# Tuning an antibody against a cupin domain protein

The target, a cupin type-2 domain-containing protein: MKEFPKFMRSERNHINASQQNTKDIDGYYFEGNDGSQMAFWTSYADRDSKEQIHEFDEYTVCVEGEYVEIFNGVEHVLKPGEEVFVPKGTPHHGRVKAGTRTIHCFGGKRIDQ

The starting binder, an antibody Fv: VH: QVQLQESGPGLVKPSETLSLTCTVSGFIISDNNWHWVRQAPGKGLEWLGVIGVDGSKVYNTPFTSRLTISVDTSKNQFSLKLSSVTAADTAVYYCARRSYIDADHWGQGTLVTVSS VL: EIVLTQSPDFQSVTPKEKVTITCRASQSVGLGLHWYQQKPDQSPKLLIKHASTLESGIPSRFSGSGSGTDFTLTINSLEAEDAATYYCQQTFRGPQTFGQGTKLEIK

Structure prediction before any mutation:
């Protein structure tokens, strides 16, 4: 898997693994002036996330590998270039294969410094 | 064995703050989403809100200015505060762990009466 | 906000009969619709999740169908213990909402 470009790899924008309650995810995030966040994640192990509910909408794009977003009784399998939208307040969880890269866009603050 | 137990005053005066705690056993409080639901006597279920794993809070629209849901990880508890109560807030209050990947878990409910 | 409207509000039923309860959403909720049973002085009990998936431990006489805006809970061969109030609930989008309830009584 290719390394992110140098301009993205600022320590200020580094997603700390402890913020995800997991050691197998690494990446970088960026904030818009409106408080939205765009996070670029790499998953190094197969992982099932806990069920979550967010106070903002989430939009996810798979860049490489395979990501599965599960909500409303449906598995939304994402191949590279595919997308999914999870509304605010919707219970959801994810499943990911090792070597997967995703972009997660949040309509609010998901990641704290 | 999973248990959710509501606790708090059964009587609250108008204009004051209704405060309830849900004590949880069998789950780690910070790993789950926690809901409050209420039911006025003889009425239907009303979803109040949720606090999510990441600390997100989603409140039902009528309650956005009066409701606070919070978590106390050291006590494995989550709580409800509803300010400026009136008689219309008299209800049985339920705490719940709602999940579509696991079984649902509800407390037994506690009646809170708003009266002088 | 997504409004859920149940029909009927109340039904008096005879044991062994088939009972159908409907839930209509004001906008599509996909499969994010669930059914609860509540008996007097008890907390709600999940029967069916995601429109049609029967919860573990729930008798097979209960079934659900539908997607989008129109959903149905069916009780095949009603039993006396099924006298209760039934609620649909959507989790497709926050705020989550319940229908107004359908009360079933035994004749």
């Amino acid at each position: 898997m290719k390394e992110f470009p140098k301009f993205m790899r600022s320590e200020r924008n580094h997603i700390n693994a402890s913020q995800q309650n997991t050691k197998d995810i690494d990446g970088y995030y960026f904030e818009g002036n409106d408080g939205s966040q765009m996070a670029f994640w790499t998953s190094y192990a197969d992982r099932d996330s806990k069920e979550q509910i967010h106070e903002f909408d989430e939009y996810t794009v798979c860049v490489e590998g395979e990501y599965v977003e599960i909500f409303n009784g449906v598995e939304h399998v994402l191949k590279p270039g595919e997308e999914v939208f999870v509304p605010k307040g919707t219970p959801h969880h994810g499943r990911v294969k090792a070597g997967t890269r995703t972009i997660h866009c949040f309509g609010g603050k998901r990641i704290d410094q | 064995q999973v248990q959710l137990q509501e606790s708090g005053p059964g009587l609250v005066k108008p204009s004051e703050t209704l405060s309830l705690t849900c004590t949880v056993s069998g789950f780690i409080i910070s790993d789950n989403n926690w809901h409050w639901v209420r039911q006025a006597p003889g009425k239907g279920l009303e979803w109040l809100g949720v606090i999510g794993v990441d600390g997100s809070k989603v409140y039902n629209t009528p309650f956005t200015s009066r409701l606070t849901i919070s978590v106390d990880t050291s006590k494995n508890q989550f709580s409800l505060k509803l300010s400026s109560v009136t008689a219309a807030d008299t209800a049985v209050y339920y705490c719940a762990r709602r999940s579509y990947i696991d079984a649902d878990h509800w407390g037994q409910g506690t009646l809170v009466t708003v009266s002088s | 906000e997504i409004v859920l409207t149940q029909s009927p509000d109340f039904q008096s039923v005879t044991p062994k009969e088939k009972v159908t309860i409907t839930c209509r959403a004001s906008q599509s909720v996909g499969l994010g619709l669930h059914w609860y049973q509540q008996k007097p002085d008890q907390s709600p009990k999940l029967l069916i999740k995601h429109a049609s998936t029967l919860e573990s431990g729930i008798p097979s006489r209960f079934s659900g169908s539908g997607s989008g805006t129109d959903f149905t809970l069916t009780i095949n061969s009603l039993e006396a213990e099924d006298a209760a109030t039934y609620y649909c609930q959507q989790t497709f989008r926050g705020p989550q909402t319940f229908g107004q309830g359908t009360k079933l009584e035994i004749k």

The site is mostly loops. The heavy chain lies along the target's Lys50 to Glu55, where charged side chains flank the hydrophobic Ile53. The light chain meets the target's Asn72, Gly73 and the stretch from Pro87 to Pro91.

Binder residues carry H: or L: for the heavy or light chain, and unprefixed residues belong to the target. Numbering is sequential along each chain, not an antibody scheme. Each trial modifies the best design so far, called the parent. All structures and binding outcomes here are computed predictions, not measurements.

## Trial 1

The replacements are H:Ile101 to Val and L:Leu31 to Ile. H:Ile101 rests against Glu51 and His93, while L:Leu31 grazes Asn72 and Val74. On this prediction, the pair would make binding weaker. The variant has no reliable pose, so these conservative changes cannot be traced to particular contacts.

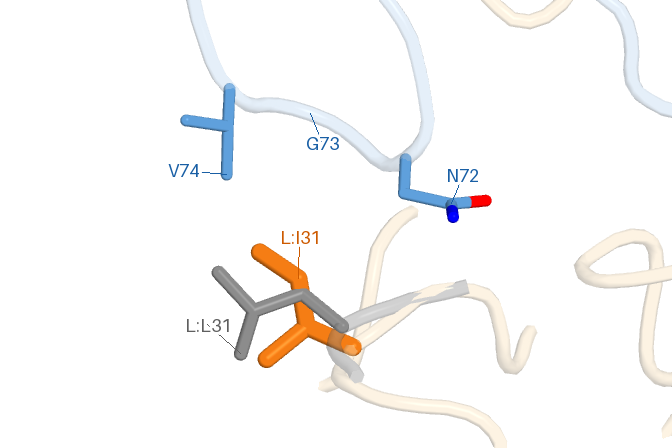
L:Leu31 to Ile, with the old side chain gray, the new one orange, and the target's Asn72, Gly73 and Val74 blue. The close-ups each come from a single predicted structure, whose polar contacts are dashed; the text follows the consensus of the predictions, so the two can differ.

## Trial 2

H:Val53 to His changes a residue at the edge of Glu51 and Gln52. Predicted affinity is reduced. No dependable pose emerges, though the larger, more polar ring may be hard to accommodate.

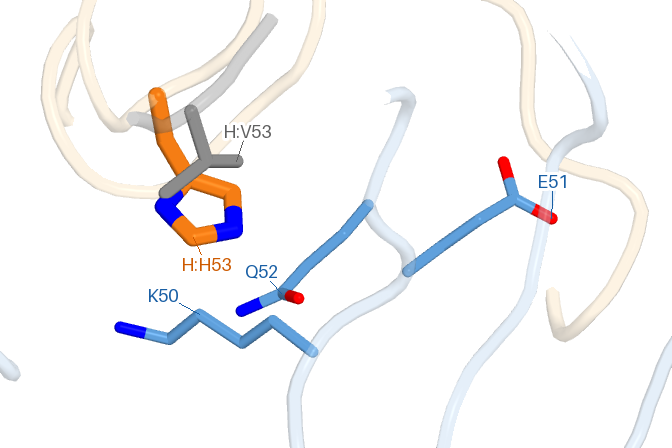
H:Val53 to His near Lys50, Glu51 and Gln52.

## Trial 3

L:Phe92 to Thr alters a residue that lies against Asn72 and Pro87 and hydrogen-bonds to Thr90 through its backbone. The prediction: essentially no change in binding, so the parent stays. Threonine keeps the Asn72 contact and the backbone bond but gives up Pro87. Elsewhere, H:Asn33 leaves Gln52 and L:Gln96 loses its bond to Gly89. The aromatic ring appears dispensable.

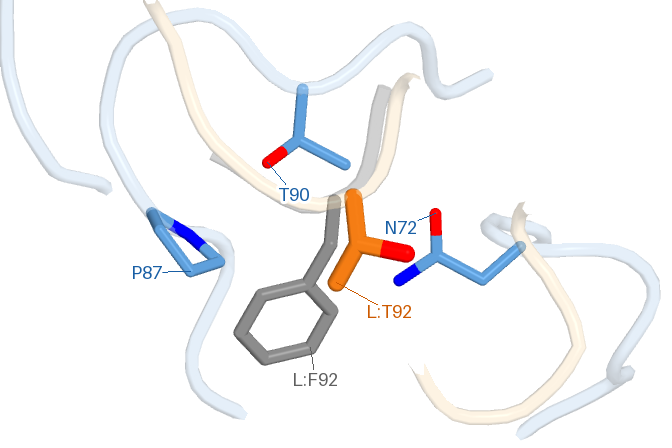
L:Phe92 to Thr beside Asn72, Pro87 and Thr90.

## Trial 4

L:Phe92 to Val takes the same ring away from Asn72 and Pro87. There is reason to expect weaker binding. The variant cannot be placed reliably, leaving it unexplained why valine fares worse than the similarly shaped threonine.

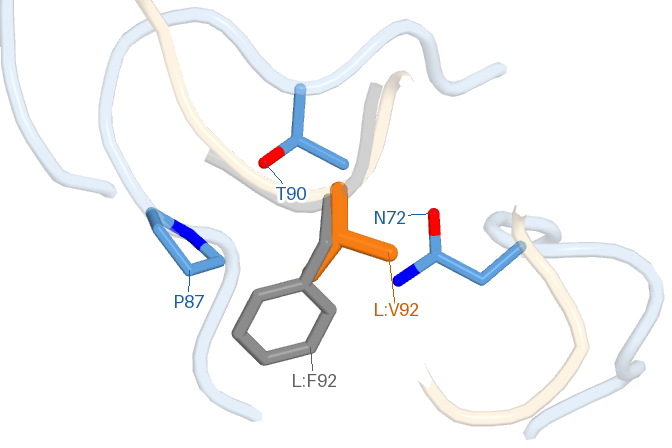
L:Phe92 to Val beside Asn72, Pro87 and Thr90.

## Trial 5

H:Tyr100 to Thr shrinks a CDR-H3 residue that sits against Pro91 and bonds to Glu51 through its backbone. Computed affinity turns out higher, and this becomes the parent.

Threonine keeps both contacts and adds a side-chain hydrogen bond to Glu51. Its hydroxyl, held close to the backbone, is probably better placed for that carboxylate than tyrosine's. The gain comes despite H:Asn33 leaving Gln52 and L:Gln96 losing its Gly89 bond.

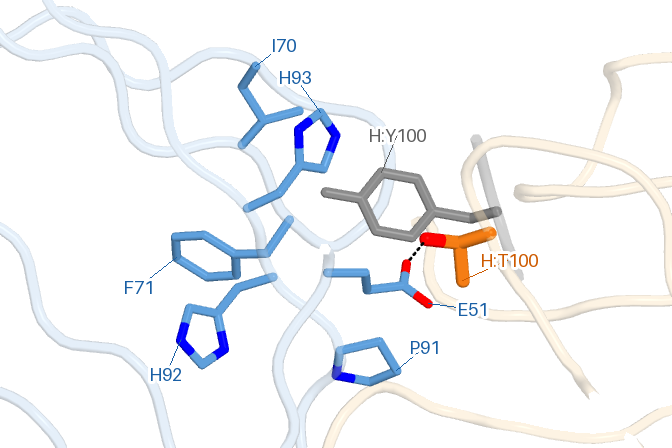
H:Tyr100 to Thr with Glu51, Pro91 and His93.

## Trial 6

L:Gly32 to Arg puts a long, charged side chain where glycine just brushes Asn72. The variant shows greatly reduced binding in the prediction. It has no trustworthy pose, but a lack of room for arginine is a plausible cause.

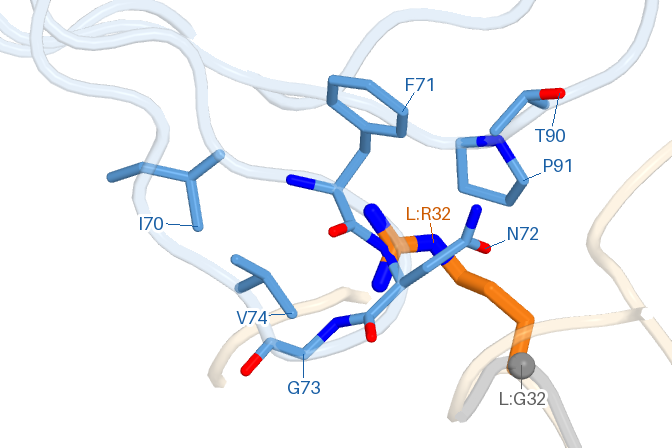
L:Gly32 to Arg, laid onto the parent's pose, near Phe71, Asn72, Gly73 and Pro91.

## Trial 7

L:Gly30 to Glu comes with L:Gln96 to Trp. The glycine has no lasting target contact, and the glutamine now only skims Ile53, Gly89 and Pro91. On this prediction, the pair would make binding stronger, and both are carried forward.

Tryptophan presses against Ile53 and Pro91 and hydrogen-bonds to the Gly89 backbone, while L:Glu30 lightly touches Asn72. H:Val58 also gains packing with Lys88, and H:Thr100 with Glu51. An indole seems well suited here, offering both a broad hydrophobic face and an NH donor, but the two replacements' contributions are not separated.

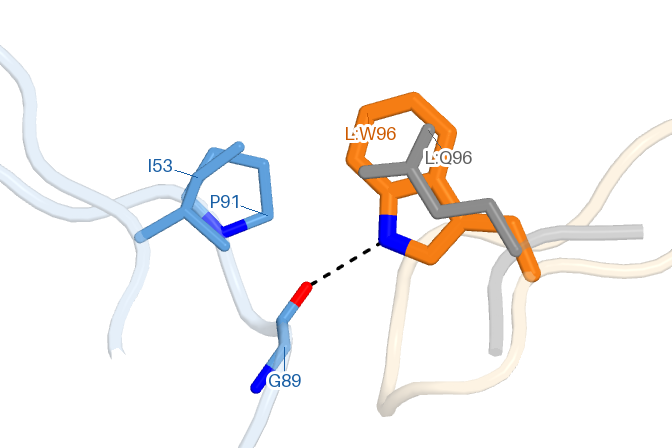
L:Gln96 to Trp with Ile53, Gly89 and Pro91.

## Trial 8

H:Asp31 to Tyr is paired with H:Val53 to Gly. The aspartate forms a salt bridge with Lys50, and the valine grazes Glu51. The prediction: a much worse binder. Neither new residue holds a target contact, and H:Asp54 and H:Ser56 lose their bonds to His54 and Glu55, respectively. The missing charge pair and a more flexible CDR-H2 could both contribute.

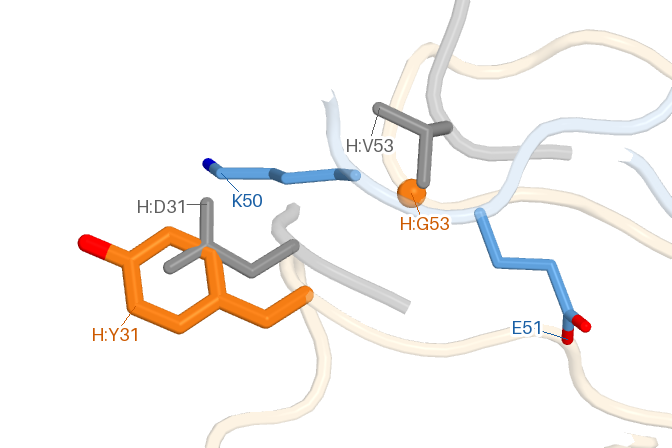
H:Asp31 to Tyr and H:Val53 to Gly near Lys50 and Glu51.

## Trial 9

H:Val53 to Ala and L:Arg93 to Tyr change a faint contact with Glu51 and a firmer one with Pro87. There is reason to expect weaker binding. Both contacts persist and L:Phe92 packs more extensively, but H:Ser56 loses its Glu55 bond and L:Thr91 leaves Pro91. Those indirect losses may outweigh the added packing.

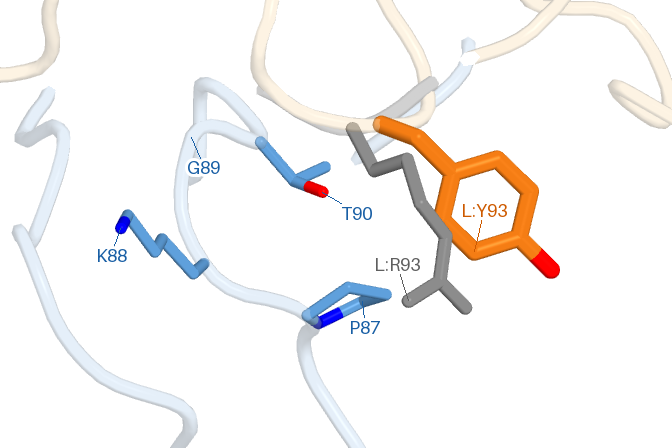
L:Arg93 to Tyr beside Pro87, Lys88, Gly89 and Thr90.

## Trial 10

H:Thr100 to Tyr restores the starting residue, alongside L:Phe92 to Leu. The threonine engages Glu51 and Pro91, while the phenylalanine's backbone bonds to Thr90. Modelled affinity turns out far lower. Leucine keeps that bond, but tyrosine scarcely reaches Glu51, and CDR-H2 loses its H:Ser56 bond to Glu55 and its Lys88 contact. Losing threonine's hydrogen bonds is a likely cause, given trial 5, though leucine may share the blame.

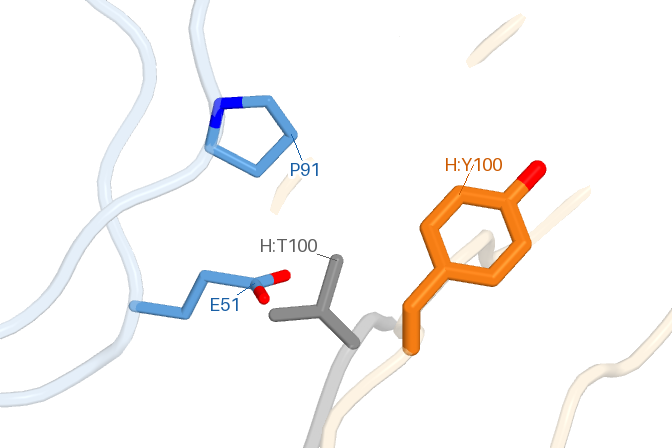
H:Thr100 to Tyr with Glu51 and Pro91.

## Trial 11

H:Asn33 to Phe and H:Asp54 to Arg replace residues that contact Ile53 and hydrogen-bond to His54, respectively. The variant shows sharply reduced predicted binding. Phenylalanine spreads across Glu51, Gln52, Ile53 and Pro91, while arginine turns to Gln19 and Asn21. CDR-H2 loses much of its hold on His54 and Glu55, perhaps through the added bulk, the reversed charge or both.

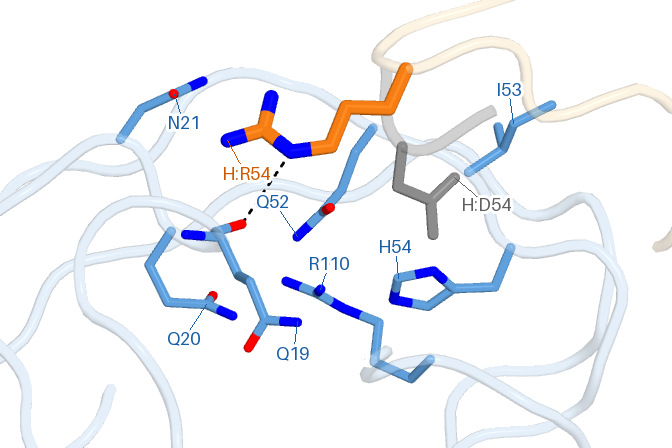
H:Asp54 to Arg among Gln19, Asn21, His54 and Arg110.

## Trial 12

H:Asn33 to Leu accompanies L:Glu30 to Asp. The asparagine sits against Ile53, and the glutamate brushes Asn72. On this prediction, the pair would make binding weaker. Leucine covers the same residues as phenylalanine did, and the shorter aspartate loses touch with Asn72. Hydrogen bonds to His54 and Glu55 disappear again, suggesting that hydrophobic bulk at H:33 unsettles CDR-H2.

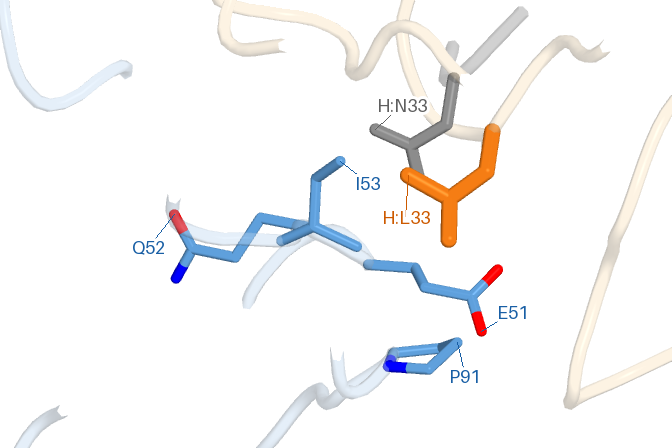
H:Asn33 to Leu with Glu51, Gln52, Ile53 and Pro91.

## Trial 13

H:Thr100 to Arg replaces the small residue bonded to Glu51 and nestled against Pro91. Expected affinity is reduced. Arginine reaches out to form a salt bridge with Asp48 and a hydrogen bond with His93, but abandons threonine's contacts, and H:Ile101 loses His93. The more distant partners apparently do not make up for a close fit at Glu51.

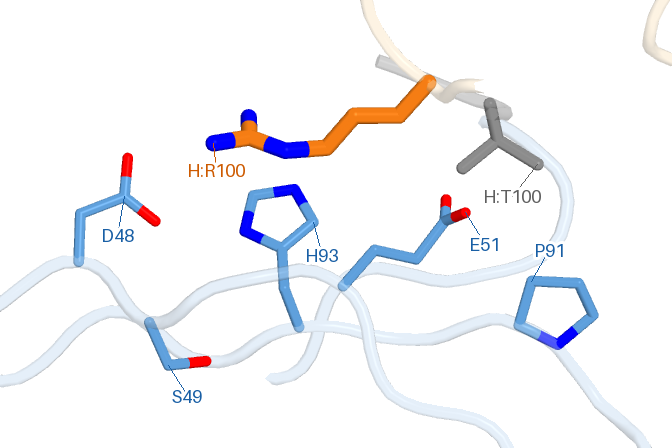
H:Thr100 to Arg among Asp48, Glu51, Pro91 and His93.

## Trial 14

L:Trp96 to Tyr swaps the ring that covers Ile53 and Pro91 and bonds to Gly89. The prediction: a far worse binder. Tyrosine makes much the same contacts, yet H:Ser56 loses its Glu55 bond and H:Val58 leaves Glu55 and Lys88. Tryptophan's particular shape may let both chains seat well at once.

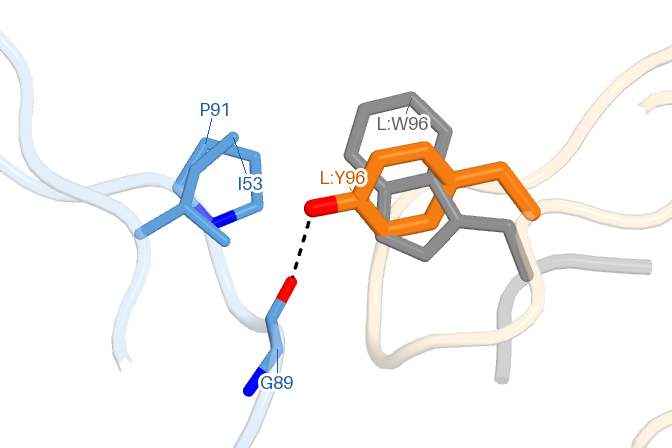
L:Trp96 to Tyr with Ile53, Gly89 and Pro91.

## Trial 15

H:Ser56 to Asn comes with L:Thr91 to Asp. The serine lies against His54 and Glu55, bonding to the latter's backbone, and the threonine meets Pro91. There is reason to expect weaker binding. Asparagine makes only glancing contacts, while aspartate stays on Pro91. The lost bond could be responsible, as could a charge set against nonpolar proline.

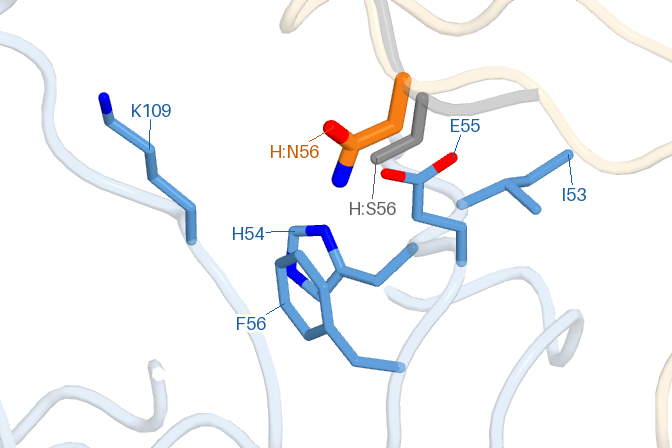
H:Ser56 to Asn near Ile53, His54, Glu55 and Phe56.

## Trial 16

H:Arg98 to Leu removes a charge from a CDR-H3 position in marginal contact with Glu51. Computed affinity turns out higher, making this the new parent. Leucine's contact is just as marginal, so the contacts do not explain the gain. An effect on the loop's own shape is one possibility.

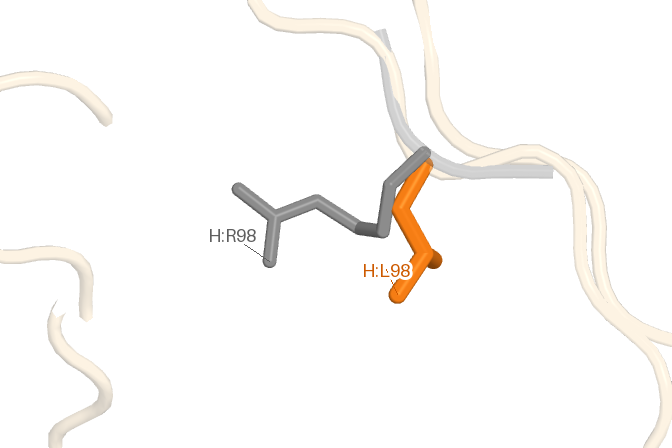
H:Arg98 to Leu, with no target residue close enough to draw.

## Trial 17

H:Ile101 to Lys adds a charge where isoleucine rests against Glu51 and His93. The variant shows roughly unchanged predicted binding, and the parent stays. Lysine touches the same residues, probably using its hydrocarbon stem much as isoleucine uses its side chain.

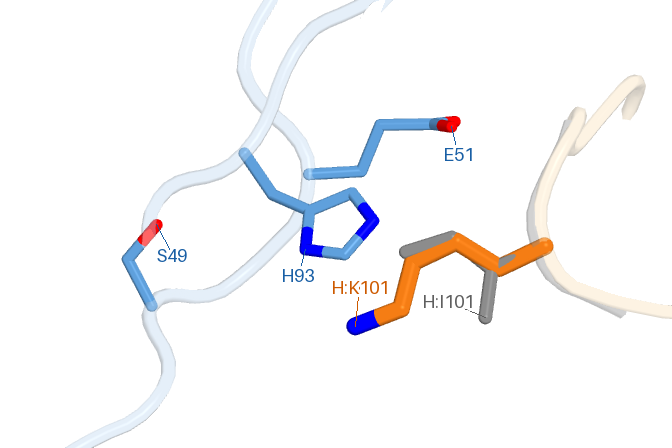
H:Ile101 to Lys near Ser49, Glu51 and His93.

## What this target wants from a binder

The best design comes from trial 16 and carries H:Arg98 to Leu, H:Tyr100 to Thr, L:Gly30 to Glu and L:Gln96 to Trp. It is predicted to bind far better than the start, with a confidently modelled interface.

Its sequence: VH: QVQLQESGPGLVKPSETLSLTCTVSGFIISDNNWHWVRQAPGKGLEWLGVIGVDGSKVYNTPFTSRLTISVDTSKNQFSLKLSSVTAADTAVYYCARLSTIDADHWGQGTLVTVSS VL: EIVLTQSPDFQSVTPKEKVTITCRASQSVELGLHWYQQKPDQSPKLLIKHASTLESGIPSRFSGSGSGTDFTLTINSLEAEDAATYYCQQTFRGPWTFGQGTKLEIK

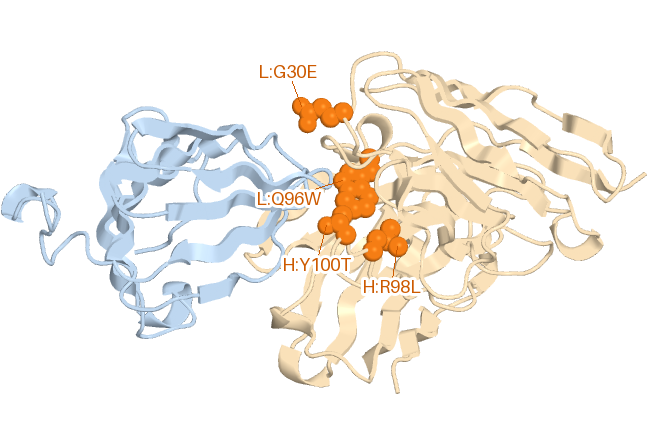
The final complex, with the target pale blue, the binder pale orange and the side chains that differ from the start as orange spheres.

The predictions favor a small hydroxyl side chain at H:100 to bond with Glu51, and tryptophan at L:96 to cover Ile53 and Pro91 while bonding to Gly89. They also prefer leucine to arginine at H:98. Glutamate at L:30 bonds to Asn72 in the final design, though it is never tested alone.

Paired replacements suggest keeping H:Asp31 opposite Lys50, H:Asp54 by His54 and Arg110, and the compact H:Asn33 and H:Ser56 along Ile53 to Glu55. There is some latitude at H:101, which accepts lysine, and at L:92, which accepts threonine but not valine.

The predictions disfavor arginine at L:32, histidine at H:53, large residues at H:100 and tyrosine at L:96. Many lower-ranked variants gain contacts in one place while loosening CDR-H2 at Glu55, so a new contact is best judged together with what it displaces.